Fitting a nanobody to an acidic strand surface

How does a binder grip a surface where carboxylates, which are costly to strip of water, lie among aromatic rings? That is the problem posed by this site on an ASCH domain-containing protein from Endozoicomonas atrinae. All structures and binding effects here are computed, and however believable, none has been measured.

Target: MNQAEPVITKYGVLNGRDAIYLDEISFSNGTDNTHIKGEFSLSLCSKSAKEKWLPYELTFERVLVIKVTELDTWESQQNWYNKSSFDLIKNSEWLSKLSGKKTQEHKHFIMLTYDDVIEVICESFLLEYGEPYS

Starting nanobody: QVQLVESGGGLVQAGGSLRLSCAASGFTSSVWRMEWYRQAPGKEREGVADIRAKGHGTRYADSVKGRFTISRDNAKNTVYLQMNSLKPEDTAVYYCNVIEYLGLRTPKSYWGQGTQVTVSA

Structure prediction before any mutation:
């Protein structure tokens, strides 16, 4: 049964409708990477900051599958298995049903953004932080 | 060079409507946020509404929710503020602010010269 575990970022746990903005999503040519760019709302990070905004770049690495669902549509399905805006899903039902190129390193992540919910099976992620600003 | 041109201000009676426009040009990268601010005489500039590049992520000040609507036309690189049910307390100079994405570096902010909105009782 899906068990959500919040990802702990440099700024702590992100939680809230406005916590993560996804402004660009793209796919690397020649790799299975997915790239996401946007901003965090620092007031919705569990570690306090004076500034309002934090630019980020997030790369999901070696992606087997990614599902992007508009947020209101995802919520209407009433299967809210997340705990925060960015979670690792332990004992993932979705991951357990996959085969093919799946390895022991593949994990299920869910990320809720202002506009979209990203559900992804990948091996890892790299999260890069810009400078906080107001 | 980035240029911002506001238009659509003017004098209107309470309960009336105005539509502000901010046409933006000269960007070298994607524009991430476009915002409206206002400043009434003797008061600090305050945020009114903002909209992100995809046109979905919108936010409003509590004082304007339900009355104002921000939108953008990406083909024209123009942001709009539809202001309905105007009140005398909405009287201010309205400014367009654009936040240009520079990757992980601090985004660059550009301001227009402002357009006057006056709401008479």
């Amino acid at each position: 049964m899906n068990q959500a575990e919040p990802v702990i970022t440099k700024y702590g746990v992100l939680n809230g409708r406005d916590a993560i903005y996804l402004d660009e999503i793209s796919f690397s040519n020649g790799t299975d990477n997915t790239h996401i760019k946007g901003e965090f709302s620092l007031s919705l990070c569990s570690k306090s900051a004076k500034e309002k905004w934090l630019p980020y770049e997030l790369t999901f690495e070696r992606v087997l599958v990614i599902k992007v669902t508009e947020l209101d549509t995802w919520e209407s399905q009433q299967n809210w298995y997340n705990k925060s805006s960015f979670d690792l899903i332990k004992n993932s039902e979705w991951l357990s049903k996959l085969s093919g190129k799946k390895t022991q390193e593949h994990k299920h992540f869910i990320m809720l953004t202002y506009d979209d919910v990203i559900e992804v099976i990948c091996e890892s992620f790299l999260l890069e932080y810009g400078e906080p600003y107001s | 060079q980035v240029q911002l041109v506001e238009s659509g201000g003017g004098l209107v009676q309470a309960g009336g409507s105005l539509r502000l426009s901010c046409a933006a040009s000269g960007f070298t990268s994607s524009v991430w946020r476009m915002e409206w601010y206002r400043q009434a005489p003797g008061k600090e500039r305050e945020g009114v509404a903002d909209i992100r590049a995809k046109g979905h992520g919108t936010r409003y000040a509590d004082s304007v929710k339900g009355r104002f609507t921000i939108s953008r036309d990406n083909a024209k690189n123009t942001v709009y503020l539809q202001m309905n049910s105007l009140k005398p307390e909405d009287t201010a100079v309205y400014y367009c602010n654009v936040i240009e994405y520079l990757g992980l570096r601090t985004p660059k902010s550009y301001w227009g010269q402002g357009t006057q909105v006056t709401v008479s009782a």

Numbering runs sequentially along each chain, not by an antibody scheme. Residues belong to the binder unless marked as the target's. Each candidate is built on and compared with the running best, initially the starting nanobody.

1. In CDR3, Y101 packs against target K37 and hydrogen-bonds to target E57, while L104 lies against target Y56, E57 and E128 to G130. Y101M+L104F would impair recognition of the target: true? Prediction: True, severely. No reliable pose emerges. Methionine lacks the tyrosine hydroxyl and phenylalanine may crowd the leucine's site, so either could be responsible.

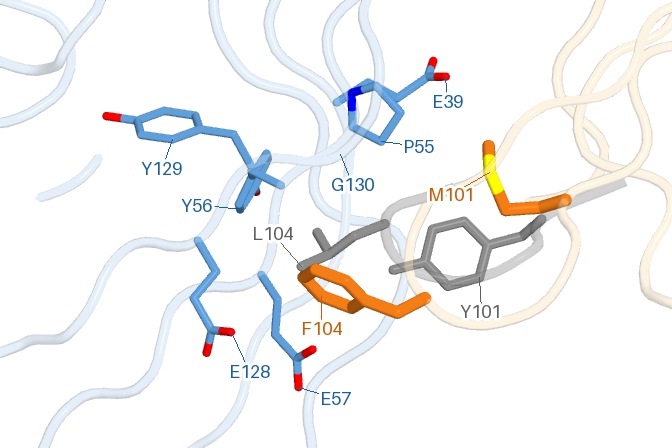
Y101M+L104F near target P55, Y56, E57 and Y129, with old side chains gray, new ones orange and target residues blue. Dashes in these pictures mark polar contacts in a single prediction; the discussion ignores those that don't recur across predictions.

2. In CDR3, R105 grazes target P55, and P107 rests on target P55 and Y133. How does binding shift, if at all, with R105H+P107I? Prediction: It shifts upward, and this becomes the running best. H105 packs against target G130 and hydrogen-bonds to target E131, while I107 keeps the proline's partners. Elsewhere, S30 and W32 gain hydrogen bonds to target E24, though T58 loses its bond to target Y114. The new polar contacts may explain the gain, but neither change is isolated.

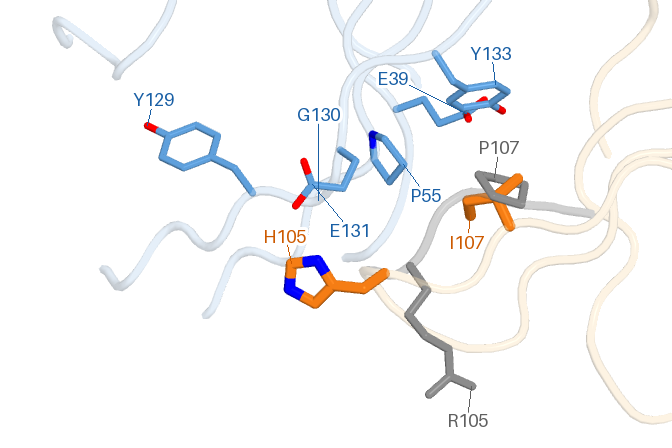
R105H+P107I near target P55, G130, E131 and Y133.

3. I99 in CDR3 only brushes target Y133, and Y101 contacts target K37 and E57. Would I99R+Y101N bind less well than the running best? Prediction: Yes, much less well, with no dependable pose. Asparagine probably falls short of the tyrosine's reach, and arginine may be hard to accommodate.

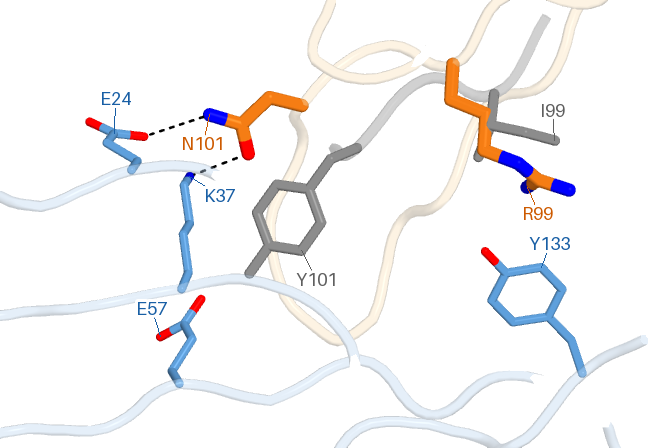
I99R+Y101N near target K37, E57 and Y133.

4. Y101 bonds to target E57, and I107 covers target P55 and Y133. Y101K+I107V would impair recognition: true? Prediction: True, and greatly. The model finds no convincing complex. Lysine offers charge but no ring to lay against target K37, and valine offers less packing surface. Either could matter.

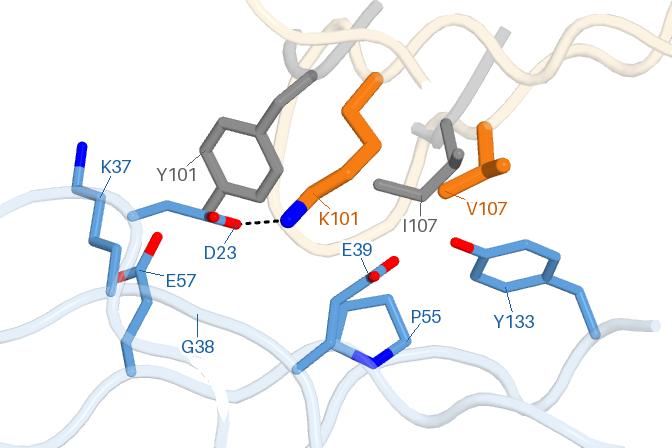
Y101K+I107V near target K37, P55, E57 and Y133.

5. K54 in CDR2 packs against target D115 and forms a salt bridge with target D116, while I99 skims target Y133. How does binding respond to K54F+I99L? Prediction: It falls steeply, leaving the pose uncertain. Trading a positive charge for a nonpolar ring beside aspartates seems the likelier cause.

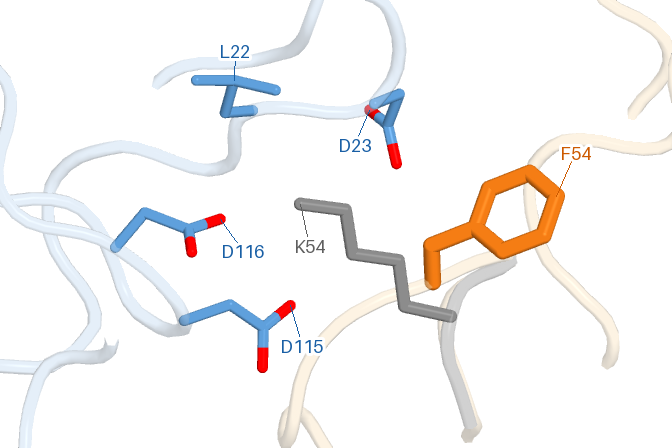
K54F near target D115 and D116, with the variant overlaid on the earlier design's pose.

6. S30 in CDR1 hydrogen-bonds to target E24, and Y101 to target E57. Would S30D+Y101K bind less well than the running best? Prediction: Yes, far less well. Neither new residue holds a lasting contact, and W32 loses target E24 and K37, although R59 gains a hydrogen bond to target S41. Repulsion between D30 and target E24 may compound the loss of the tyrosine.

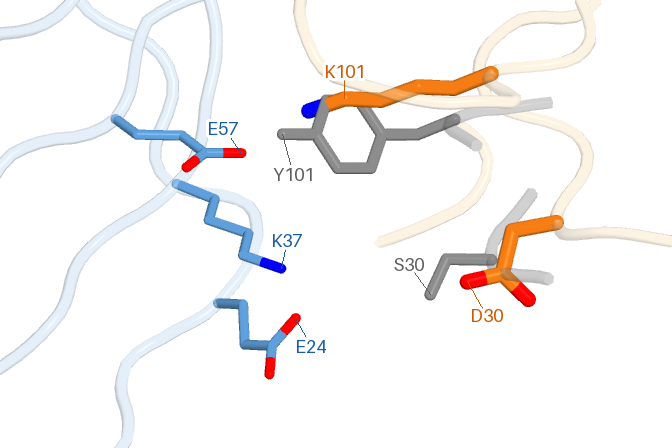
S30D+Y101K near target E24, K37 and E57.

7. S30 bonds to target E24, and K54 pairs with target D116. S30V+K54G would impair recognition: true? Prediction: True, markedly. No trustworthy pose is found. Neither replacement has a side chain that can bond to a carboxylate, which plausibly weakens both loops' hold.

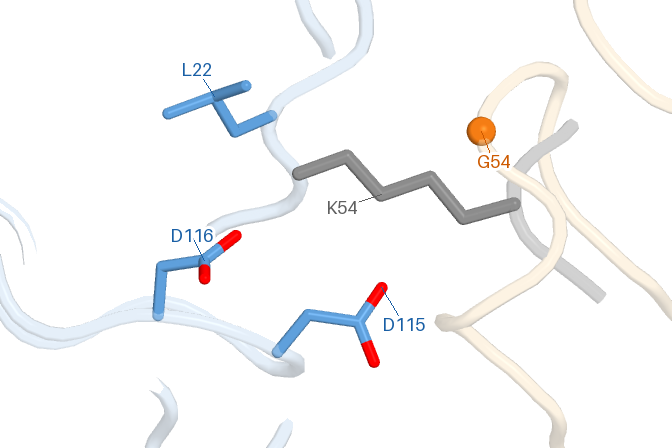
K54G near target L22, D115 and D116.

8. R52 in CDR2 packs against target Y21 and forms salt bridges with target D23 and E39, while Y101 contacts target K37 and E57. Which way, if any, does binding move with R52L+Y101H? Prediction: Sharply downward, with no settled pose. Leucine cannot compensate the acids, and histidine may be too short to stand in for tyrosine.

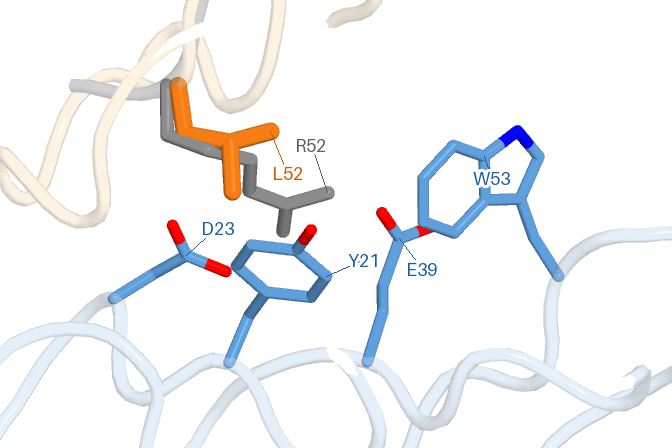
R52L near target Y21, D23 and E39, with the variant overlaid on the earlier design's pose.

9. S30 bonds to target E24, and I107 sits on target P55 and Y133. Would S30N+I107Y bind less well than the running best? Prediction: Yes, by a wide margin, and no credible pose appears. Asparagine can still donate hydrogen bonds, so the bulky tyrosine is a suspect, but the contacts do not settle it.

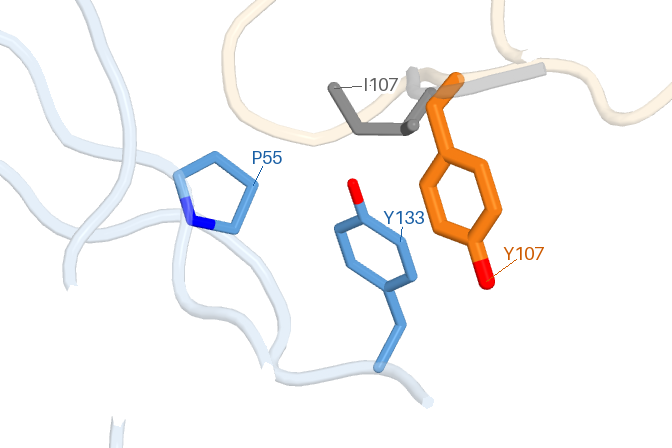
I107Y near target P55 and Y133.

10. R52 bridges target D23 and E39, and H105 touches target G130 and bonds to target E131. R52F+H105M would impair recognition: true? Prediction: True, heavily. The binder finds no reliable placement. Both changes remove polar partners of target acids, which nonpolar packing probably cannot replace.

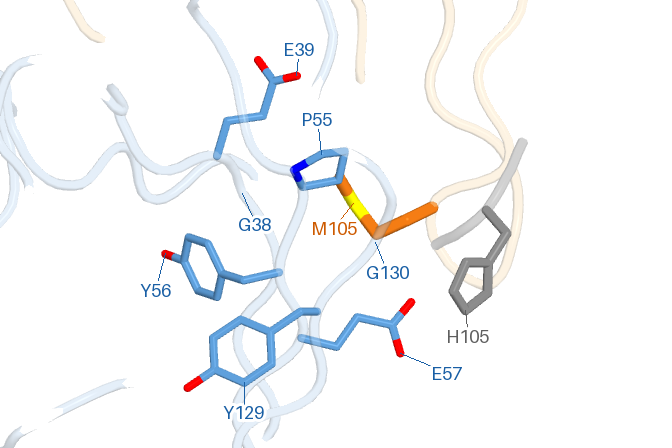
H105M near target P55, Y129 and G130, with the variant overlaid on the earlier design's pose.

11. Neither G55 in CDR2 nor S109 in CDR3 makes a lasting target contact. How does binding shift, if at all, with G55K+S109R? Prediction: It rises, and this becomes the running best. K55 packs against target L22 and D115 and takes over the salt bridge to target D116, while K54 switches to target E24. R109 and H56 gain hydrogen bonds to target S134, through its backbone, and target D115, respectively. Engaging more of the acidic surface probably helps, though the two changes cannot be credited separately.

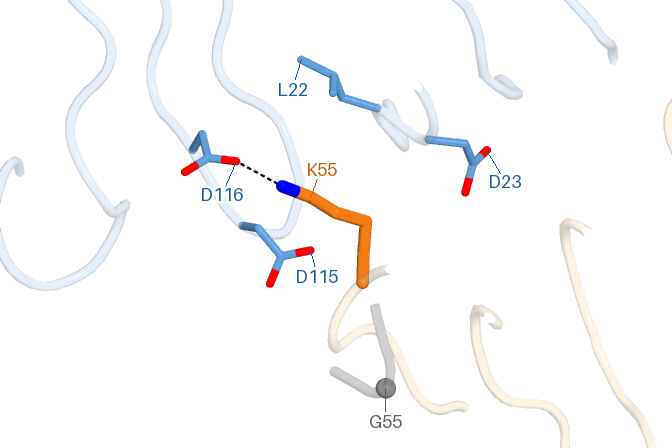
G55K near target L22, D115 and D116, with the previous binder overlaid on the variant's pose.

12. L104 nestles among target P55 to E57 and E128 to G130, and R109 bonds to the backbone of target S134. Would L104F+R109Q bind less well than the running best? Prediction: Yes, much less well, without a dependable pose. L104F also appears in candidate 1, which suggests a site too snug for a ring, though glutamine may also forfeit the arginine's bond.

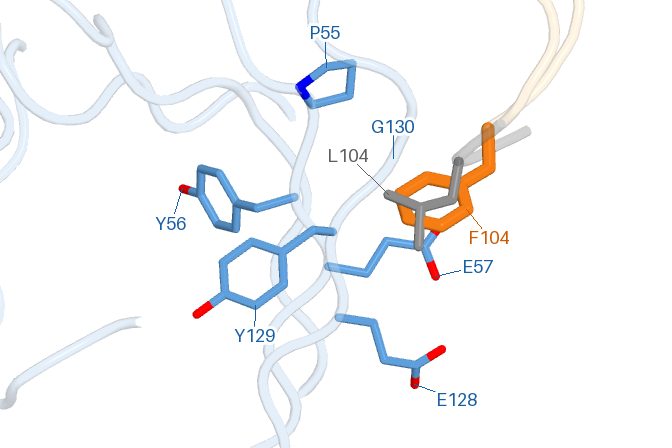
L104F near target P55, Y56, E57 and Y129.

13. R52 pairs with target D23 and E39, and K54 now with target E24. R52L+K54L would impair recognition: true? Prediction: True, drastically. No convincing complex forms in the model. The leucines probably leave this cluster of acids short of countercharge.

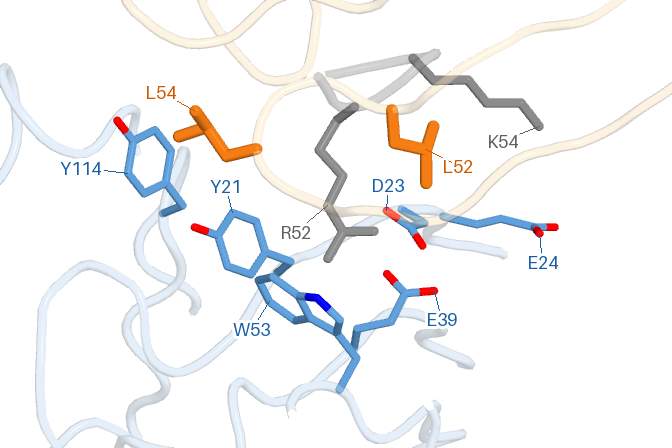
R52L+K54L near target D23, E24 and E39.

14. S30 bonds to target E24, and Y101 spans target K37 and E57. What happens to binding with S30Y+Y101G? Prediction: It drops a long way. Neither new residue keeps a stable contact, and W32 loses target D23 and E24, although L104 gains a backbone hydrogen bond with target E131. Removing one ring and adding another elsewhere may unseat CDR1.

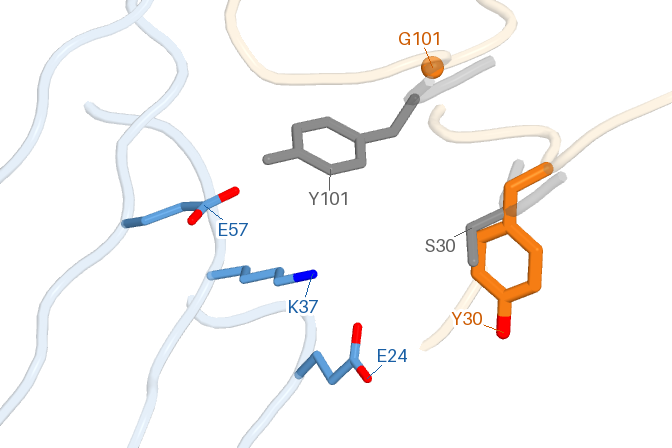
S30Y+Y101G near target E24, K37 and E57.

15. R52 touches target Y21 and bridges target D23 and E39, while I107 covers target P55 and Y133. Would R52Y+I107V bind less well than the running best? Prediction: Yes, far less well, with the pose unresolved. A tyrosine hydroxyl is probably a poor substitute for arginine's charge, though the smaller valine may contribute.

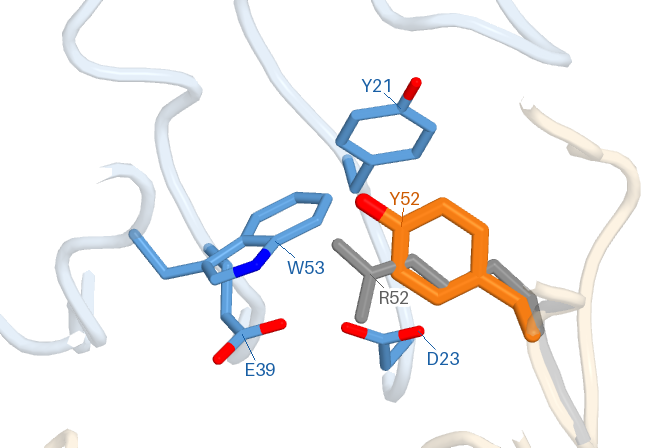
R52Y near target Y21, D23 and E39, with the variant overlaid on the earlier design's pose.

16. K55 pairs with target D116, and Y101 contacts target K37 and E57. K55G+Y101K would impair recognition: true? Prediction: True, substantially. G55 makes no lasting contact, and K101 turns to form salt bridges with target D23 and E39, while S30 and W32 lose their bonds to target E24. Charge aimed at acids that R52 already serves apparently cannot repay these losses.

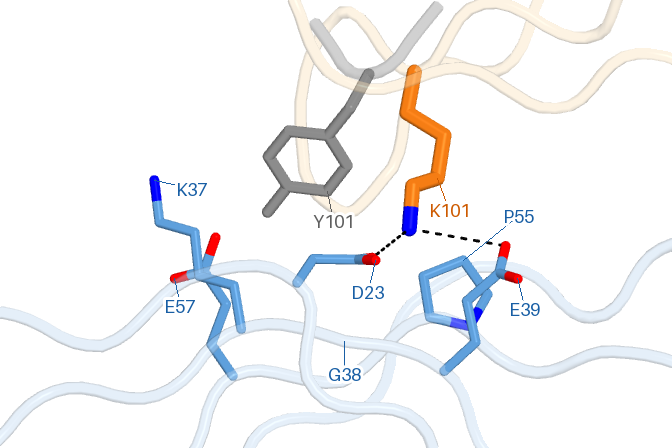
Y101K near target D23, K37, E39 and E57.

The best design overall is candidate 11, carrying G55K+R105H+P107I+S109R. It is predicted to bind far better than the starting nanobody, with moderate confidence in the modelled interface.

Final nanobody: QVQLVESGGGLVQAGGSLRLSCAASGFTSSVWRMEWYRQAPGKEREGVADIRAKKHGTRYADSVKGRFTISRDNAKNTVYLQMNSLKPEDTAVYYCNVIEYLGLHTIKRYWGQGTQVTVSA

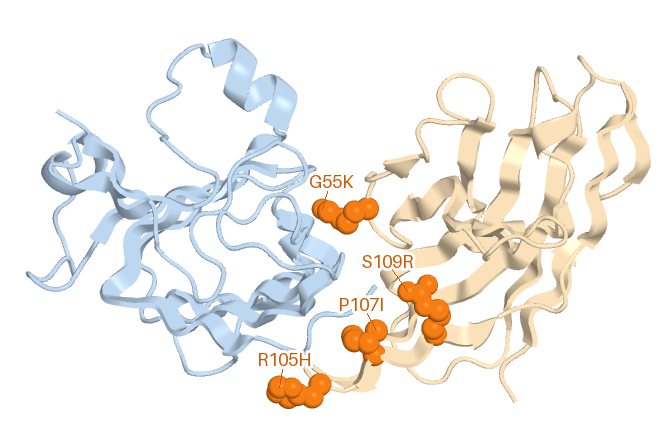
The final complex, with the target pale blue, the binder pale orange and side chains that differ from the start as orange spheres.

What does this target want? Because changes always come in pairs, each preference is an inference. The predictions favor well-placed positive charges: R52 between target D23 and E39, K54 at target E24 and K55 at target D116. They favor hydrogen-bonding side chains at S30, H105 and R109, facing target E24, E131 and S134. W32 and R33, never varied, also carry the modelled interface around target E39.

For packing, the predictions favor tyrosine at binder position 101, whose ring and hydroxyl serve target K37 and E57, leucine at 104, and isoleucine at 107 against target P55 and Y133. They argue against uncharged replacements at 52 or 54, an acid at 30, and added rings at 30, 104 or 107. Nor does positive charge help everywhere: every candidate with lysine at 101 is predicted to bind far worse.